A nanobody against a bacterial TfoX/Sxy protein, swap by swap

The starting design is a 118-residue nanobody that sits against a helix near the C-terminus of its target, a bacterial TfoX/Sxy family protein. Every structure and outcome here comes from computer prediction, not from an assay.

The target: MTYDERLAGRVRDLLGDQVEAEKRMFGGLAFMVAGRMACCVSGQGLLVKVGRAGFPELVELAHVEPMTMRDTVSDSWVRVGIDALQDERALRLWVDRGLAANPPKPGS

The starting binder: QVQLVESGGGLVQPGGSLRLSCAASGFTFSDSSFNWYRQVPGQGLEWVTSIFVEGVTIYADSVKGRFTVSRDNPKSTVSLQMNSLKPEDTGVYYCMAITYSRRLTYHWGQGTQVTVSS

Residues are numbered sequentially along each chain, not by an antibody scheme. The binder's CDR1 and CDR2 loops meet the helix at target R89, L93, D96 and R97. CDR3 lies across target R92, L99 and A100 and reaches over to target L14 and Q18. The binder's framework joins in, with Y37, L45 and W108 against the target's proline-rich tail. Each step makes one or more swaps in the parent, the best design so far.

For the Y59S/Y100F/T105L/Y106D variant, predicted affinity declines sharply. In the parent, Y59 and T105 only graze the target, but Y100 rests on target L14 and R92, and Y106 lies against target L99, P103 and P104. The variant cannot be placed reliably, so its contacts are unknown. Putting a small acid on that nonpolar patch is a plausible cause, though the swaps cannot be separated.

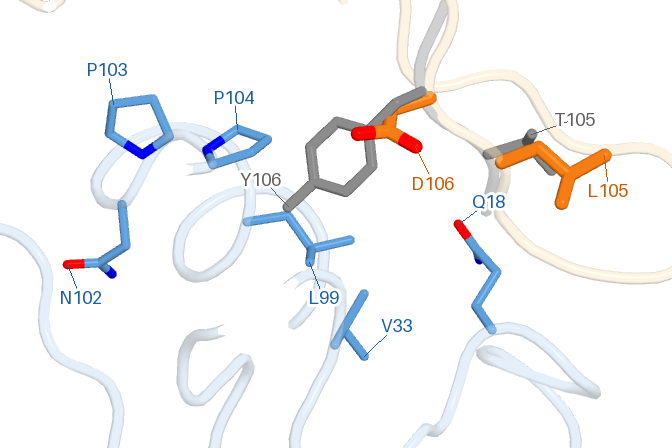
Y106D and T105L near target Q18, L99, P103 and P104, with old side chains gray, new ones orange and target residues blue. The close-ups each come from a single predicted structure, whose polar contacts are dashed; the text counts only contacts that most of the models share.

With the parent as the baseline, F52Y/I58K/I98Y/Y100I greatly lowers predicted affinity. Again no trustworthy pose emerges. The parent's F52 leans on target R97, I58 on target G54, and I98 on target D96, L99 and A100. A tyrosine at 98 might crowd the helix, and a lysine at 58 might repel target R97, but both are guesses.

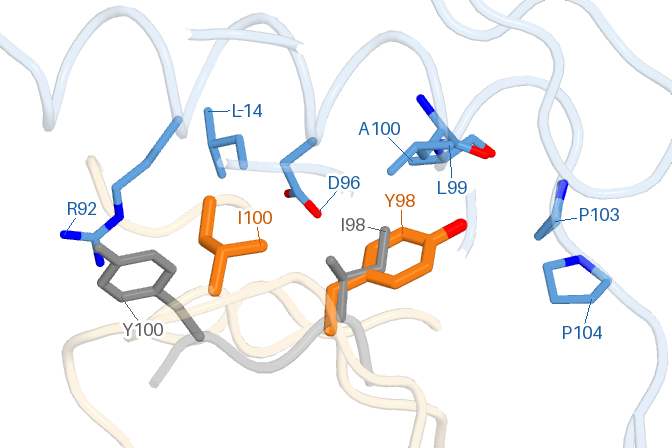
I98Y and Y100I beside target L14, R92, D96, L99 and A100.

The V56T/I58D variant is predicted to bind more tightly than the parent. In CDR2, I58 rested on target G54, whereas D58 touches target A53 and forms a salt bridge with target R97. Position 56 stays peripheral, brushing target R97 instead of E57. The new charge pair is the likelier source of the gain, which comes even though binder R103 loses its bridge to target D17. This design becomes the parent.

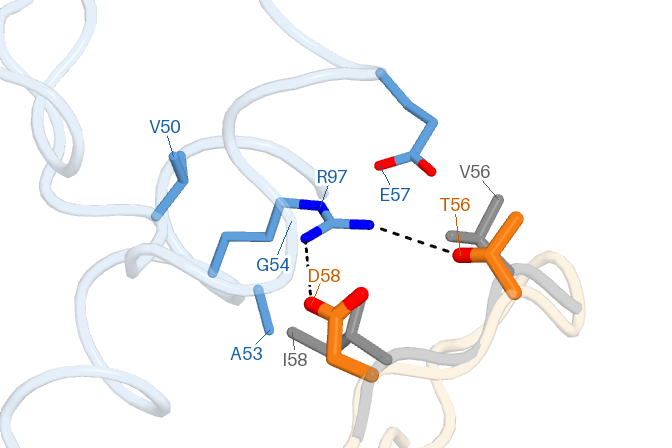
I58D and V56T with target A53, G54, E57 and R97.

Following Y100E/Y106K, modelled binding is far worse than the parent's. E100 adds a salt bridge to target R92, but binder D31 loses its bridges to target R89 and R92. K106 still reaches target L99 and P104, yet gives up the tyrosine's contact with target P103 and its hydrogen bond to the target L99 backbone. The new charge pair apparently cannot cover these losses.

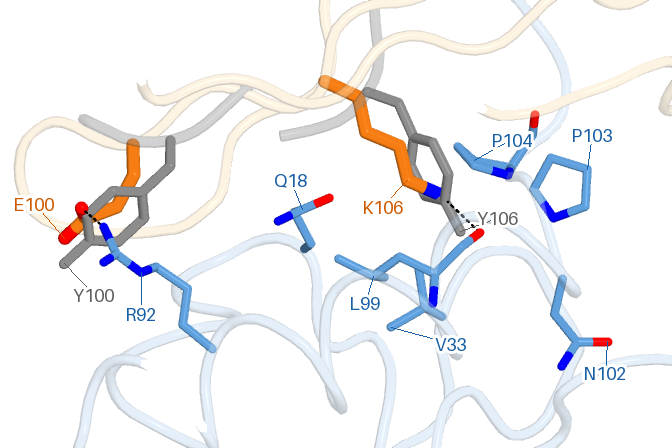
Y106K and Y100E near target R92, L99, P103 and P104.

For Y100W, we'd expect binding to be much weaker than the parent's. The tyrosine in this parent rests only on target R92, while the tryptophan spreads across target L14, R92, V95, D96 and L99 and hydrogen-bonds to D96. That looks like a richer interface, so the contacts do not explain the drop.

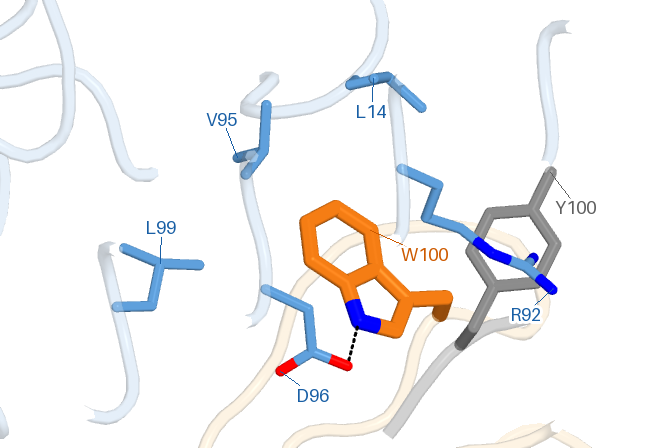
Y100W among target L14, R92, V95, D96 and L99.

F52D/I98V/R103L/Y106R has far lower predicted affinity than the parent. D52 touches target L93 in place of R97, and the shorter V98 keeps target D96 but no longer reaches L99 or A100. R106 hydrogen-bonds to the target backbone but leaves target P103 and P104, while L103 sits much as the arginine did. Thinner nonpolar packing may be to blame, along with binder D58 now lying near the like-charged target E57.

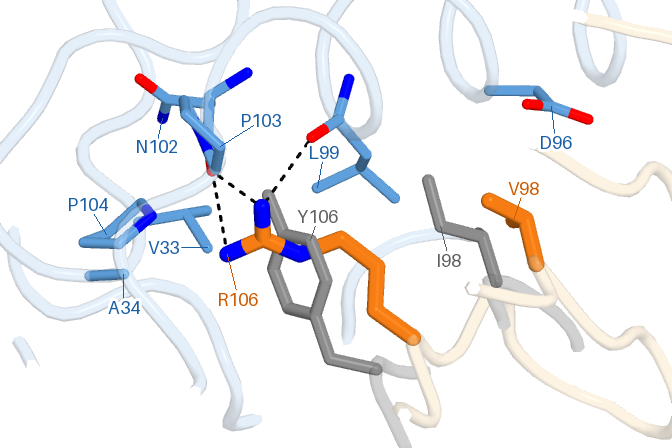
Y106R and I98V with target D96, L99, N102, P103 and P104.

For V53I, computed affinity holds steady. Valine and isoleucine both rest against target L93 from this CDR2 position, and the extra carbon finds no new partner. The parent keeps its valine.

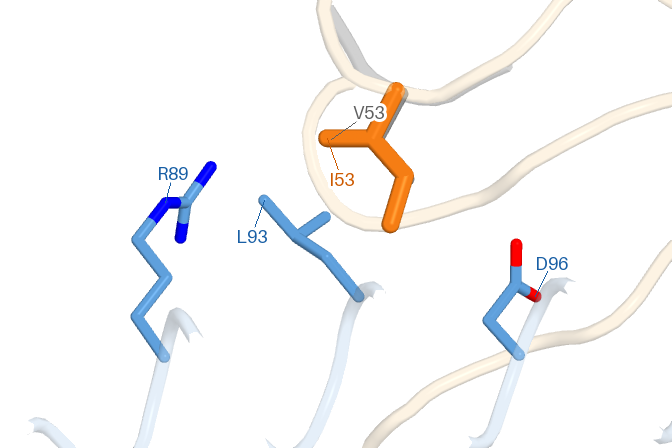
V53I beside target R89, L93 and D96.

Relative to the parent, S33D/Y100F lowers predicted affinity steeply. In CDR1, the parent's S33 hydrogen-bonds to target D96, so an aspartate there would set one acid against another. F100 removes only the hydroxyl from the ring that meets target R92. Repulsion is a reasonable suspect, but the variant has no dependable pose in which to check it.

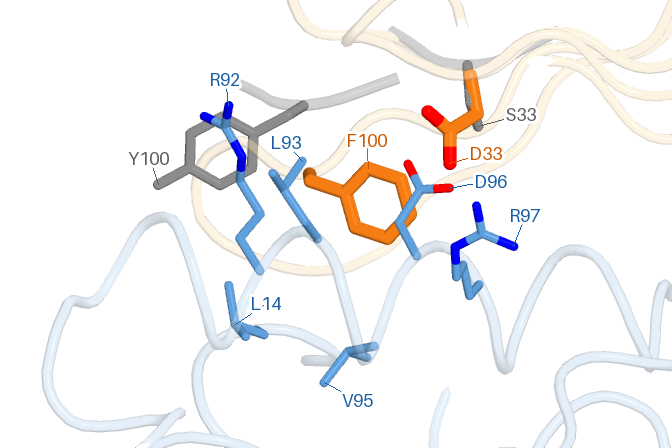
Y100F and S33D, with the variant laid onto the parent's pose, near target L14, R92 and D96.

The F52Y/Y106W variant is predicted to bind much less tightly than the parent. Y52 still lies against target R97. W106 reaches target V33 and A34 and keeps L99 and P104, but loses target P103 and the hydrogen bond to the target L99 backbone. Elsewhere, binder D31 loses its salt bridges while binder R103 regains its link to target D17. Either enlarged ring could be unsettling the fit.

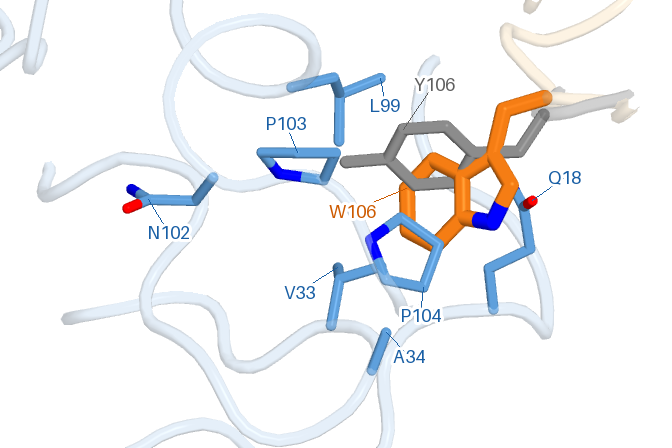
Y106W with target V33, A34, L99, P103 and P104.

After F52L, the target is expected to be held far more weakly. The phenylalanine lies against target R97, whereas leucine only skims target D96 and R97. The salt bridge from binder D58 to target R97 also disappears, as does that from binder D31 to target R92. This single swap suggests that the flat ring supports the arginine and helps position it for its acidic partner.

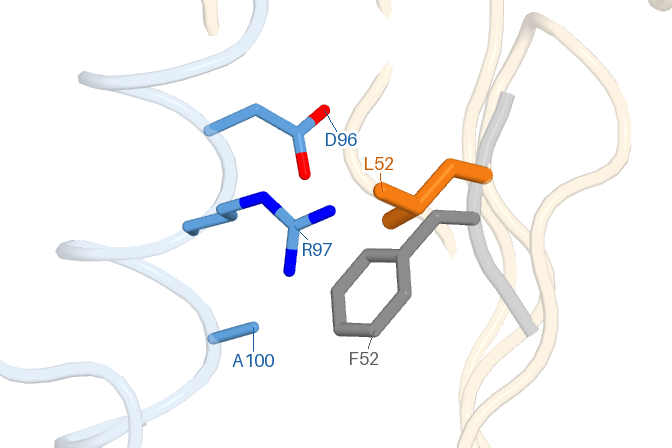
F52L beside target D96, R97 and A100.

For E54Y, we'd expect stronger binding than the parent's. The glutamate hardly reaches target R97 in this parent, while the tyrosine settles against target R89, and the whole binder shifts. Binder F52 gains target L93 and binder W47 gains target G54. In exchange, binder D31 loses its bridge to target R89, S33 its hydrogen bond to target D96, and V53 its contact with target L93. The gain may owe as much to this reseating as to the ring itself. E54Y is carried forward.

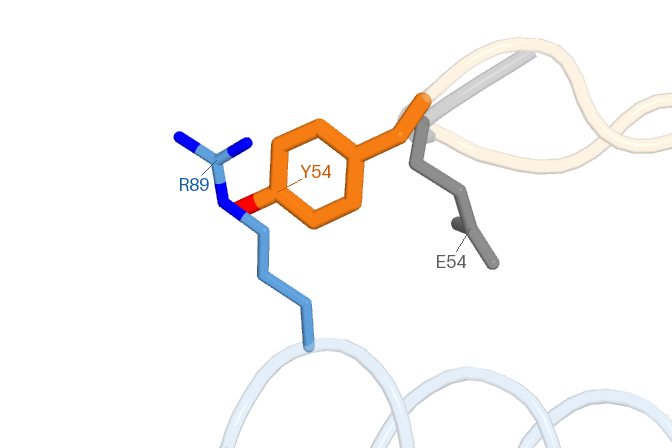
E54Y and target R89, with the old binder laid onto the new pose.

D31S/L104I has a predicted affinity similar to the new parent's. S31 gives up the aspartate's salt bridge and backbone hydrogen bond to target R92. In CDR3, I104 keeps the leucine's contacts with target Q18 and L99 and adds target V33. A loss and a gain may cancel, or neither may matter much. The parent stays.

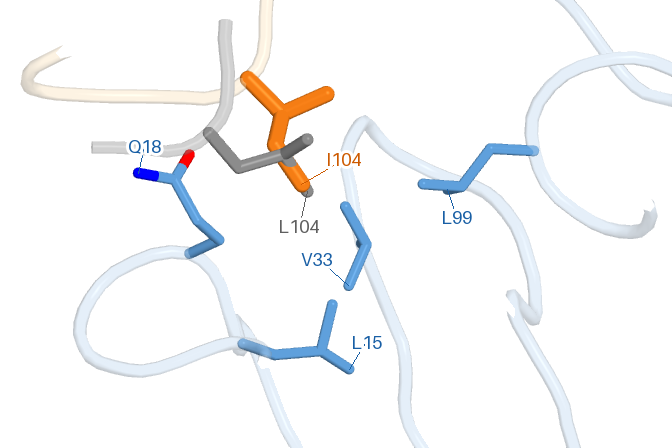
L104I among target L15, Q18, V33 and L99.

When Y100W is made in this parent, modelled affinity holds steady. The tyrosine now touches target L14, R92 and D96 and hydrogen-bonds to D96. Tryptophan keeps all of that and extends to target L15, V95 and L99, without a clear benefit, so it is not kept. The same swap was very costly before E54Y, which suggests that the shifted pose accommodates it better.

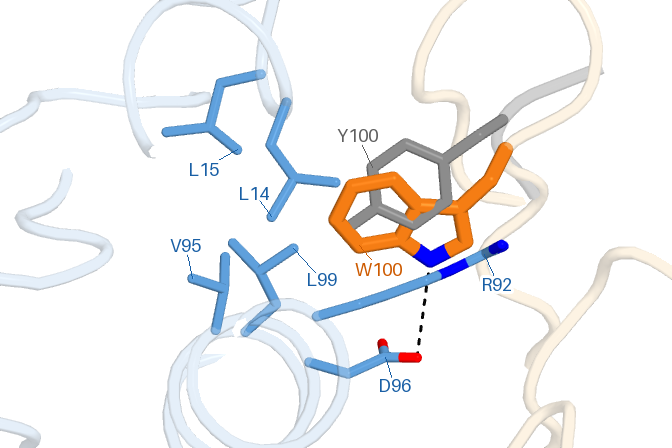
Y100W with target L14, L15, R92, V95, D96 and L99.

Y59S keeps predicted affinity at the parent's level. The tyrosine only brushes target A53, and the serine is just as marginal beside target A53 and E57. The ring seems to contribute little at this edge of CDR2, and the parent is unchanged.

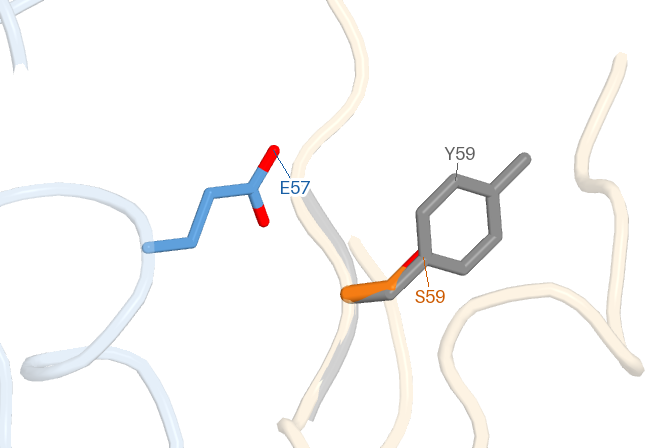
Y59S beside target E57.

The F52K/R103Y variant is computed to bind far less tightly than the parent. F52 had been lying across target L93, D96 and R97, and R103 hydrogen-bonding to target Q18. The variant finds no reliable placement. Losing the ring and putting a positive charge beside target R97 is the likelier problem, given the F52L result, though R103Y may contribute.

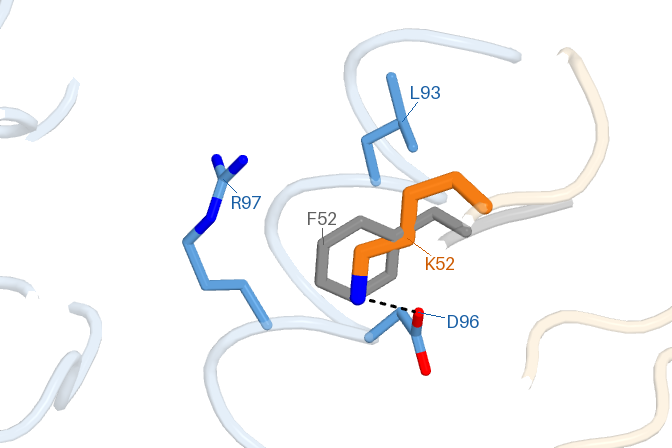
F52K near target L93, D96 and R97.

Following S33P/Y100W/L104I/Y106W, predicted binding is better than the parent's. P33 rests on target D96, which the serine only grazed. W100 extends to target L15, V95 and L99 while keeping the hydrogen bond to target D96, and I104 adds target V33. Where Y106 touched only target P104, W106 covers target A34, R36, L99, P103 and P104 and hydrogen-bonds to the L99 backbone.

The new CDR3 side chains all meet target L99, so fuller burial of that patch plausibly outweighs the lost bridge from binder D31 to target R92. No swap can take the credit alone, and those in CDR3 have each appeared before without a gain. All four pass into the new parent.

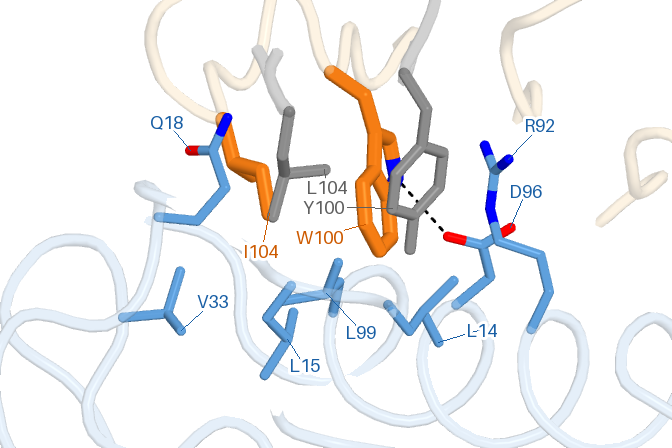
Y100W and L104I among target L14, L15, Q18, V33, D96 and L99.

For D31E/Y54M/T56R/I104L, we'd expect weaker binding than the parent's. Most contacts survive: E31 keeps the backbone hydrogen bond to target R92, M54 stays on target R89, and L104 matches the isoleucine's partners. R56 still touches target L93 but brings its positive charge close to target R97. That repulsion, or the loss of the ring at 54, could account for the decline.

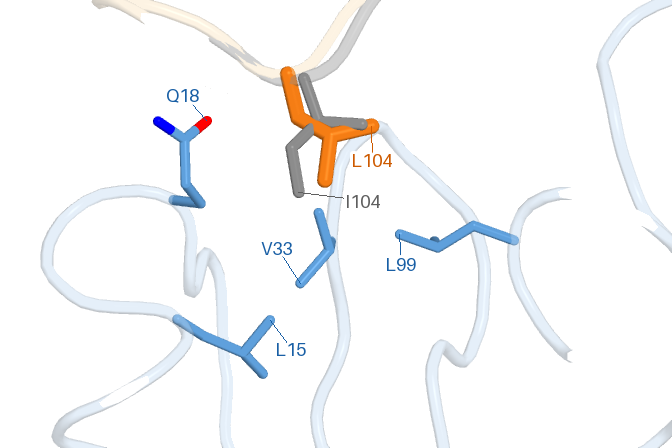
I104L with target L15, Q18, V33 and L99.

P33L/Y59R comes out similar to the parent in predicted affinity. Leucine rests on target D96 as proline did. R59 forms a salt bridge with target E57 in place of a backbone hydrogen bond, and binder D31 regains its bridge to target R92. Meanwhile, binder D61 loses its backbone bond to target A53, and binder K64 its packing against target E57. It looks like an even trade, and neither swap is kept.

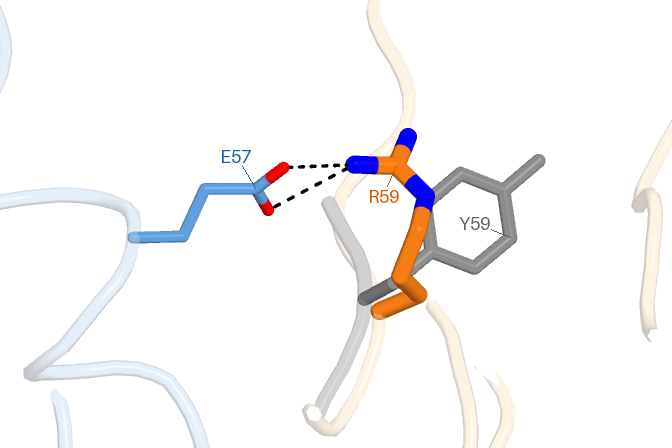
Y59R beside target E57.

For V53E, expected affinity holds steady. The valine scarcely meets target R92 and D96, while the glutamate forms a salt bridge with the first and sits close to the negative charge of the second. Binder P33 also loses its packing against target D96. Attraction and repulsion probably offset each other, and the parent stands.

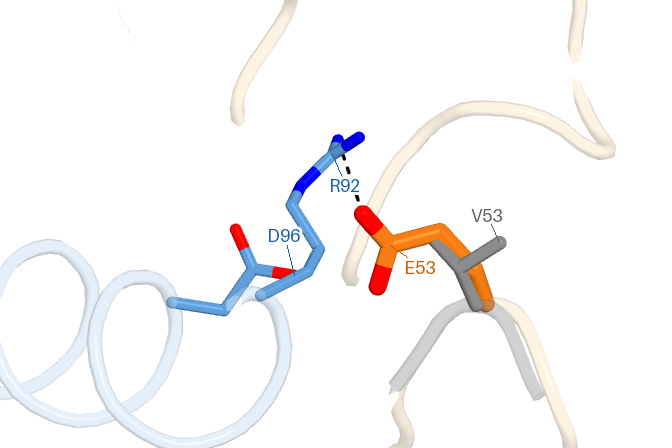
V53E with target R92 and D96.

The best design overall is therefore S33P/E54Y/V56T/I58D/Y100W/L104I/Y106W. It is predicted to bind far better than the starting design, and its interface is modelled with confidence.

Its sequence: QVQLVESGGGLVQPGGSLRLSCAASGFTFSDSPFNWYRQVPGQGLEWVTSIFVYGTTDYADSVKGRFTVSRDNPKSTVSLQMNSLKPEDTGVYYCMAITWSRRITWHWGQGTQVTVSS

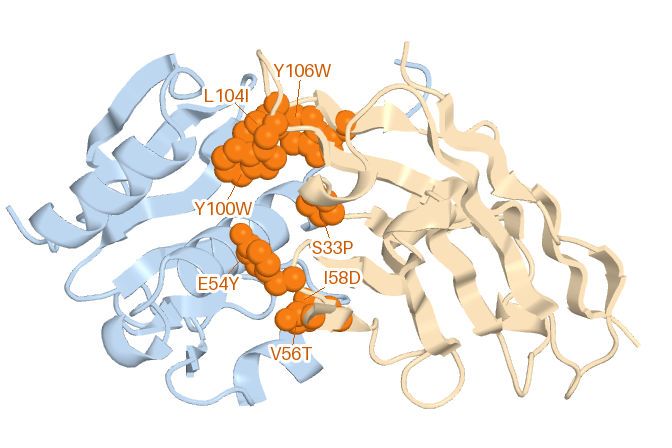
The whole final complex, with the target pale blue, the binder pale orange and side chains that differ from the start as orange spheres.

The predictions favor a binder that covers the nonpolar surface around target L99 and meets the helix's arginines with rings and a well-placed acid. In CDR3, that means isoleucine at 98, isoleucine or leucine at 104, and aromatics that can donate a hydrogen bond at 100 and 106. Tryptophans at those last positions are favored only in combination, after the pose has shifted. In CDR2, the predictions favor phenylalanine at 52 and aspartate at 58 for target R97, and tyrosine at 54 for target R89, with single swaps supporting the choices at 52 and 54. Framework Y37, L45 and W108 cover the target's tail, though they were never varied. Binder positions 53 and 59 are comparatively forgiving.

The predictions argue against replacing binder F52 and, less directly, against a charge at 106, an acid at 33 facing target D96, or a base in CDR2 near target R97. Extra contacts alone are no guarantee: a new salt bridge can be offset by a neighboring charge, and a larger ring that is tolerated in one pose can be costly in another.